Scientist: The target is a toxin from Devosia: MPPPRISPAAQQDIDEIYLYGVLTYGPKQADSYTNSLRGAVLLIAEHPFMGRERDEVRPPIRLWHHEAHHLFYDLIDGTVVVQRVLHHSADWTELF

The starting nanobody, numbered sequentially like the target, is: QVQLVESGGGLVQAGGSLRLSCAASGSTSNIHFTGWYRQAPGKQRELVAAIFDEGWTEYADSVKGRFTLSRDNAKNTVYLQMNSLKPEDTAVYYCNVIMHKSYWGQGTQVTVSS

Colleague: All structures and binding outcomes here are computed, not measured.

Scientist: If the binder carries W56I, M99L and S102Q, does predicted binding get stronger?

Colleague: No, it is predicted to weaken sharply. In the template, our best design so far, W56 rests against target R52, M99 grazes target L43 and W64, and S102 hydrogen-bonds to target H47. The variant has no reliable placement, and no single swap can be blamed.

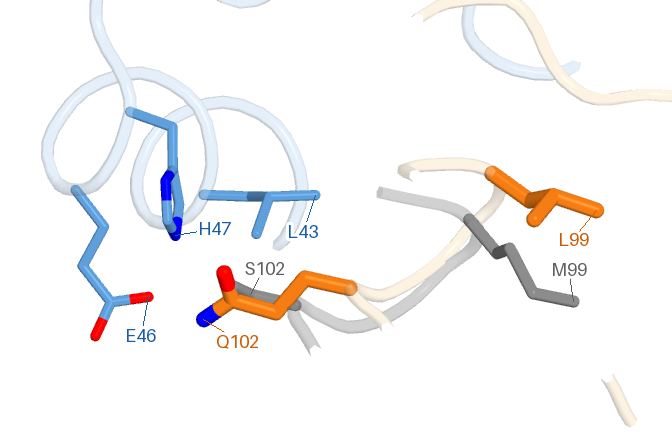
Binder S102Q and M99L near target L43, E46 and H47, with old side chains gray, new ones orange and target residues blue. Each close-up shows one of several predicted models, with close polar atoms joined by dashes; only those that persist from model to model count as bonds in the text.

Scientist: Claim: H32L, in CDR1, makes a better predicted binder. Agree or disagree?

Colleague: Disagree; the prediction is far worse. Binder H32 lies against target W64, and leucine leaves the binding position uncertain. Histidine's flat, polar ring may suit that tryptophan better than a branched hydrocarbon.

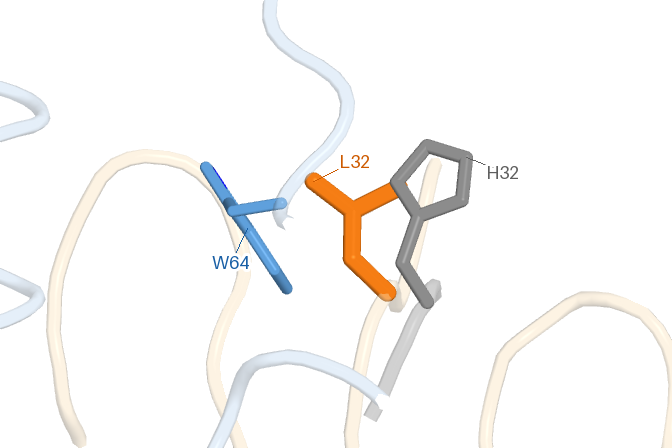
Binder H32L beside target W64.

Scientist: Is S102T alone expected to bind less well than the template?

Colleague: Yes, much weaker binding is predicted. Threonine keeps the hydroxyl that serine offers target H47, yet no dependable complex emerges. Its extra methyl may crowd this CDR3 position.

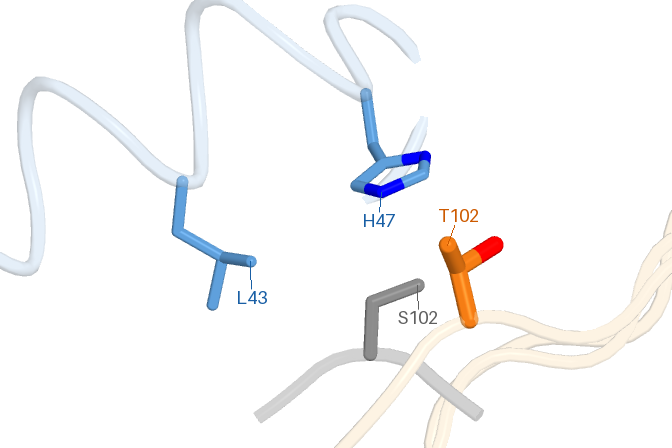
Binder S102T near target L43 and H47.

Scientist: Does F33L, in CDR1, strengthen predicted binding?

Colleague: No, modelled binding weakens greatly. Binder F33 sits against target F49 and M50, while the leucine variant finds no convincing fit. Leucine is hydrophobic too, but probably covers those loop residues less well than a broad ring.

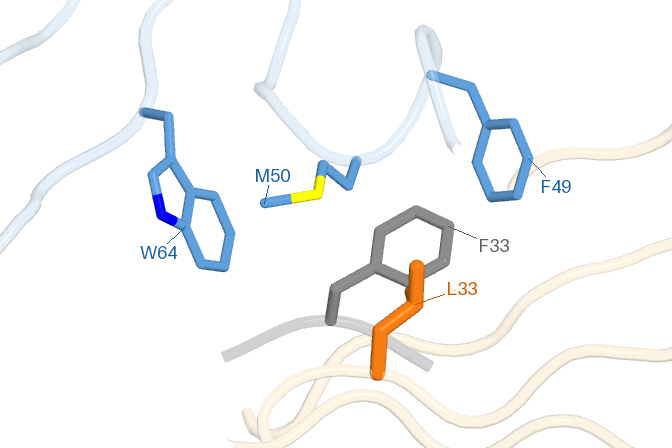
Binder F33L among target F49, M50 and W64.

Scientist: Suppose I claim that F33L, N96F and S102T together improve the prediction.

Colleague: I disagree; it is far worse. Binder N96 only brushes target H47, whereas F96 meets both H47 and F49. T102 hydrogen-bonds to target E46 and H47, and binder Y37 gains contacts with H47 and F49.

But L33 hardly reaches target F49 and M50, binder F52 leaves target G51 and R52, and binder E58 loses its hydrogen bond to the target's E53 backbone. The gains apparently cannot cover the losses.

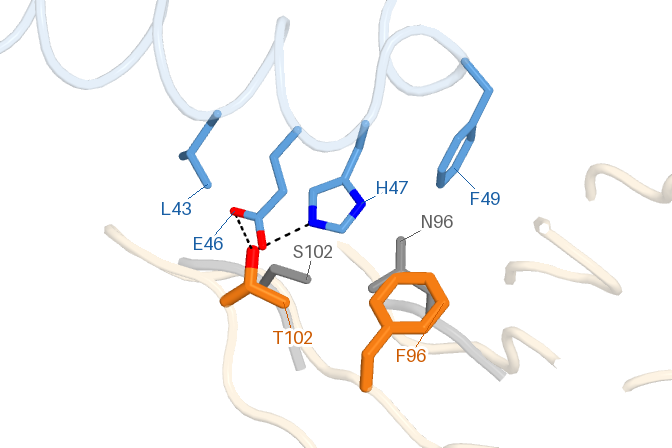
Binder S102T and N96F near target L43, E46, H47 and F49.

Scientist: Is weaker binding predicted with N96R, I98R and S102D in CDR3?

Colleague: Yes, it is predicted to be far weaker, with no trustworthy pose. All three original residues touch target H47, and I98 also nestles against target M50 and W64. Burying charges on this largely nonpolar patch is plausibly costly, though the swaps aren't separated.

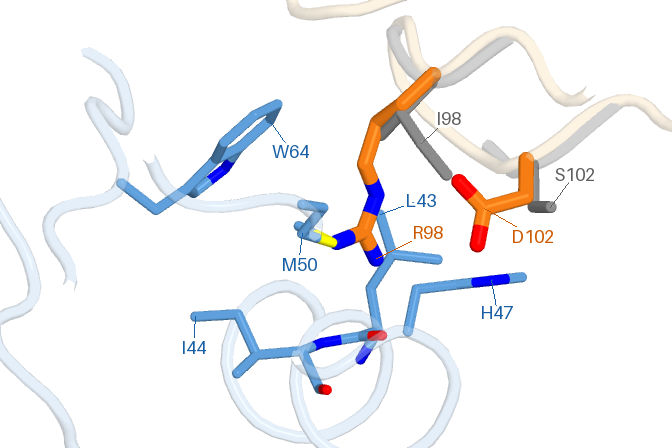
Binder I98R and S102D, laid onto the earlier design's pose, near target L43, I44, H47, M50 and W64.

Scientist: With W56G in CDR2, does modelled binding get stronger?

Colleague: No, it is predicted to weaken. Binder W56 leans on target R52, and glycine keeps only a glancing contact. Aromatic rings pair well with arginine's flat, charged end, so losing the ring likely matters.

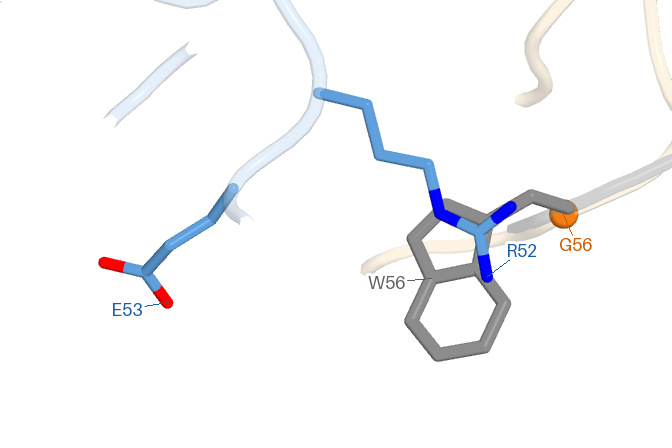
Binder W56G near target R52 and E53.

Scientist: Claim: I98V is a better predicted binder. Agreed?

Colleague: No, the prediction is much worse. Binder I98 spans target H47, M50 and W64, and with valine the docking becomes uncertain. Valine is just one carbon smaller, which suggests a closely fitted site.

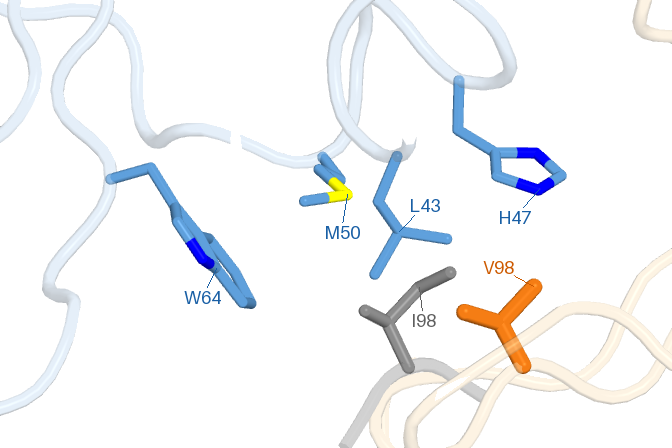
Binder I98V among target L43, H47, M50 and W64.

Scientist: Would one anticipate a drop in computed binding from F33R?

Colleague: Yes, far weaker binding is predicted, without a credible pose. A flexible, charged chain replaces the ring, probably a poor partner for the target's nonpolar F49 and M50.

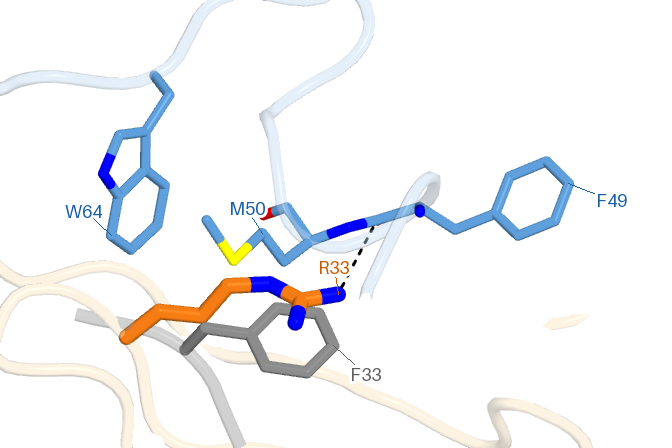
Binder F33R among target F49, M50 and W64.

Scientist: If the binder carries F33Y, F52Y and W56H, does predicted binding strengthen?

Colleague: Yes, it does, and this design becomes the template. Binder Y33 still covers target F49 and M50, and H56 still lies against target R52. Binder Y52 keeps phenylalanine's contacts with target M50, G51 and R52, and adds a hydrogen bond to the target's F49 backbone. Keeping the rings while adding that bond may explain the gain, but no swap is isolated.

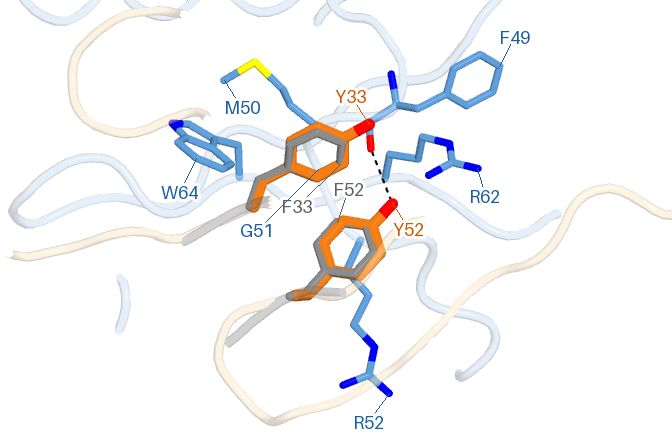
Binder F52Y and F33Y near target F49, M50, G51, R52, R62 and W64.

Scientist: My next claim is that H32F beats this new template in the prediction.

Colleague: I disagree; it is predicted to bind worse. Phenylalanine contacts target W64 just as histidine does, so the contacts don't explain the drop. With leucine also losing, histidine's polarity or particular shape may matter.

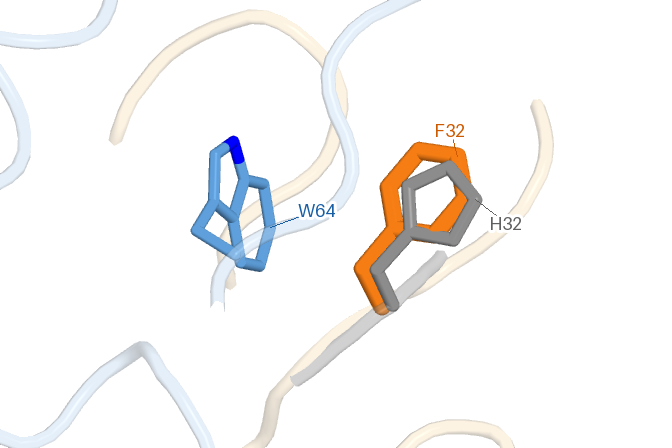
Binder H32F beside target W64.

Scientist: Is I98T expected to bind less well?

Colleague: Yes, much less well in the prediction, and its position on the target is unresolved. Threonine is smaller and more polar than isoleucine. As with valine, the space between target H47, M50 and W64 may be underfilled.

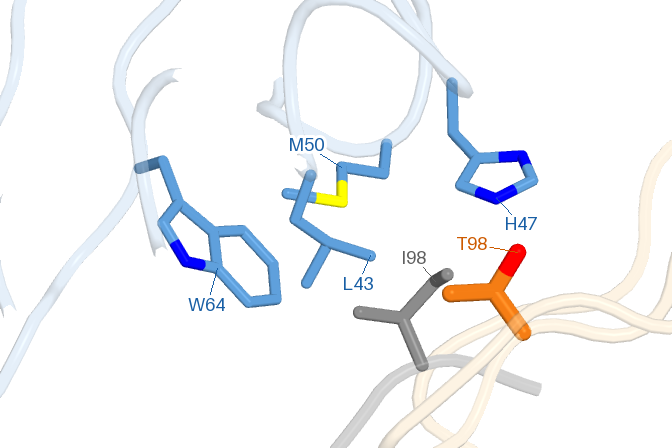
Binder I98T among target L43, H47, M50 and W64.

Scientist: Do H32F, Y33V and S102L together strengthen computed binding?

Colleague: No, they are predicted to weaken it severely, leaving no reliable complex. H32F already loses alone, Y33V removes the ring against target F49 and M50, and S102L adds bulk beside target H47. Each could contribute.

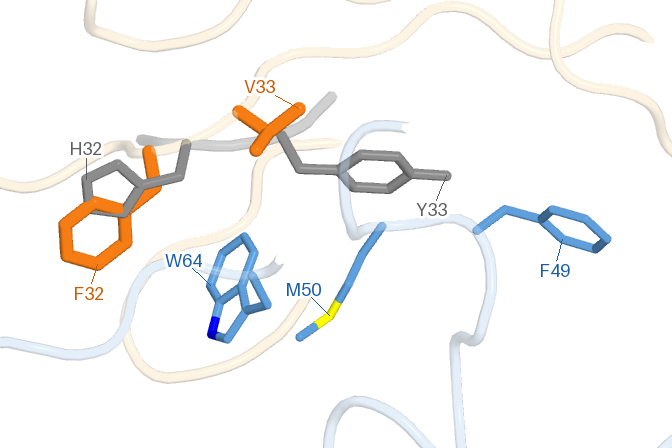
Binder Y33V and H32F near target F49, M50 and W64.

Scientist: Claim: S102G makes a better predicted binder. Agree or disagree?

Colleague: Agree, it is predicted to bind better, and the template now carries it. Glycine gives up serine's hydrogen bond to target H47 and only skims L43 and H47, while the binder's framework Y37 gains contact with target F49. Every design with a residue larger than serine at 102 loses, so room or backbone flexibility may matter more than that bond.

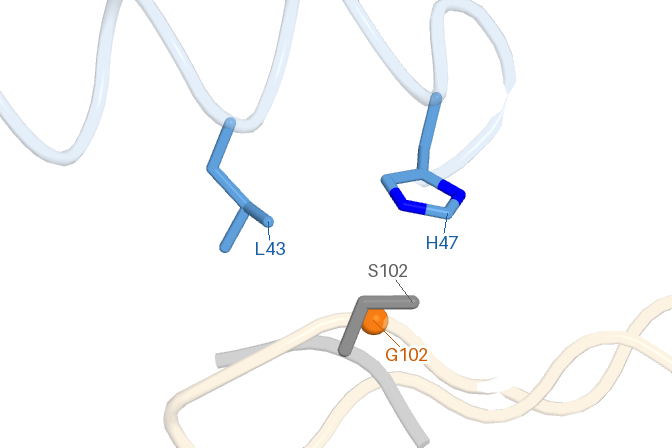
Binder S102G near target L43 and H47.

Scientist: Is weaker binding predicted for Y33L on that template?

Colleague: Yes, far weaker binding is predicted, with no clear placement. Tyrosine's ring against target F49 and M50 is gone. This echoes F33L and supports a need for an aromatic residue there.

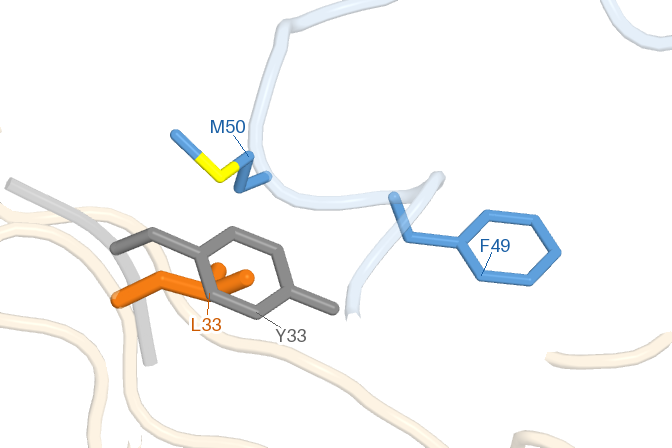
Binder Y33L beside target F49 and M50.

Scientist: With H100M, K101S and Y103G in CDR3, does predicted binding get stronger?

Colleague: No, modelled binding falls steeply, and the pose is uncertain. Binder H100 and K101 only graze target L43, as Y103 does target H47. Such light contacts don't explain the loss; these residues may instead support the loop's shape.

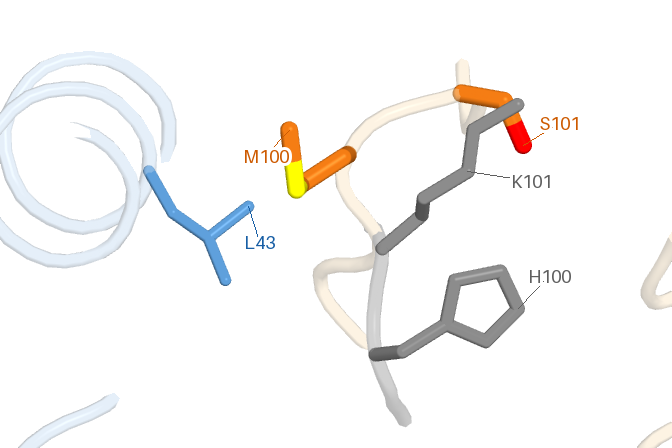
Binder H100M and K101S, laid onto the earlier design's pose, near target L43.

Scientist: Which design is best overall?

Colleague: The one carrying F33Y, F52Y, W56H and S102G, predicted with a confident interface and far better binding than the start: QVQLVESGGGLVQAGGSLRLSCAASGSTSNIHYTGWYRQAPGKQRELVAAIYDEGHTEYADSVKGRFTLSRDNAKNTVYLQMNSLKPEDTAVYYCNVIMHKGYWGQGTQVTVSS

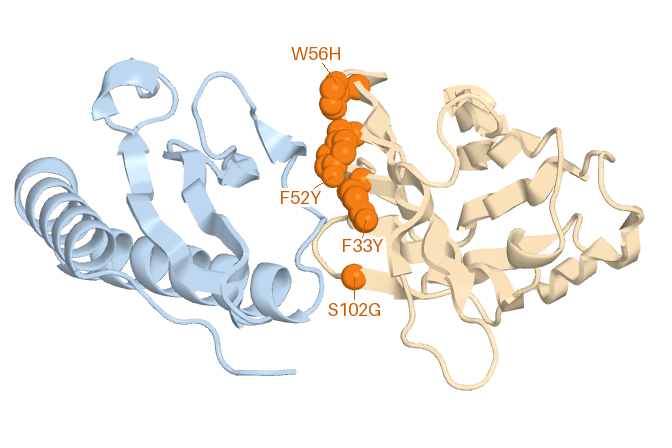
The whole final complex, with the target pale blue, the binder pale orange and side chains that differ from the start as orange spheres.

Scientist: So what does this target want from a binder?

Colleague: The predictions favor close, largely aromatic coverage of its H47, F49 and M50 loop and nearby W64. On the binder, that means histidine at 32, an aromatic ring at 33, isoleucine at 98 and glycine at 102. Binder Y37 and L47 add contact with target F49, while binder W104 lies against target H47 and N96 hydrogen-bonds to it.

Around the target's arginines, they favor rings and acids. Binder Y52 covers target M50 through R52 and hydrogen-bonds to the F49 backbone and R62, while binder H56 flanks R52. Binder E54 and E58, never swapped, form salt bridges with target R52 and R62 respectively. E58 also hydrogen-bonds to the target's E53 backbone, despite their like charges.

The predictions argue against removing the rings at 33 or 56, shrinking 98, enlarging 102, putting charge against the nonpolar patch, or assuming that lightly contacting CDR3 residues are free to change.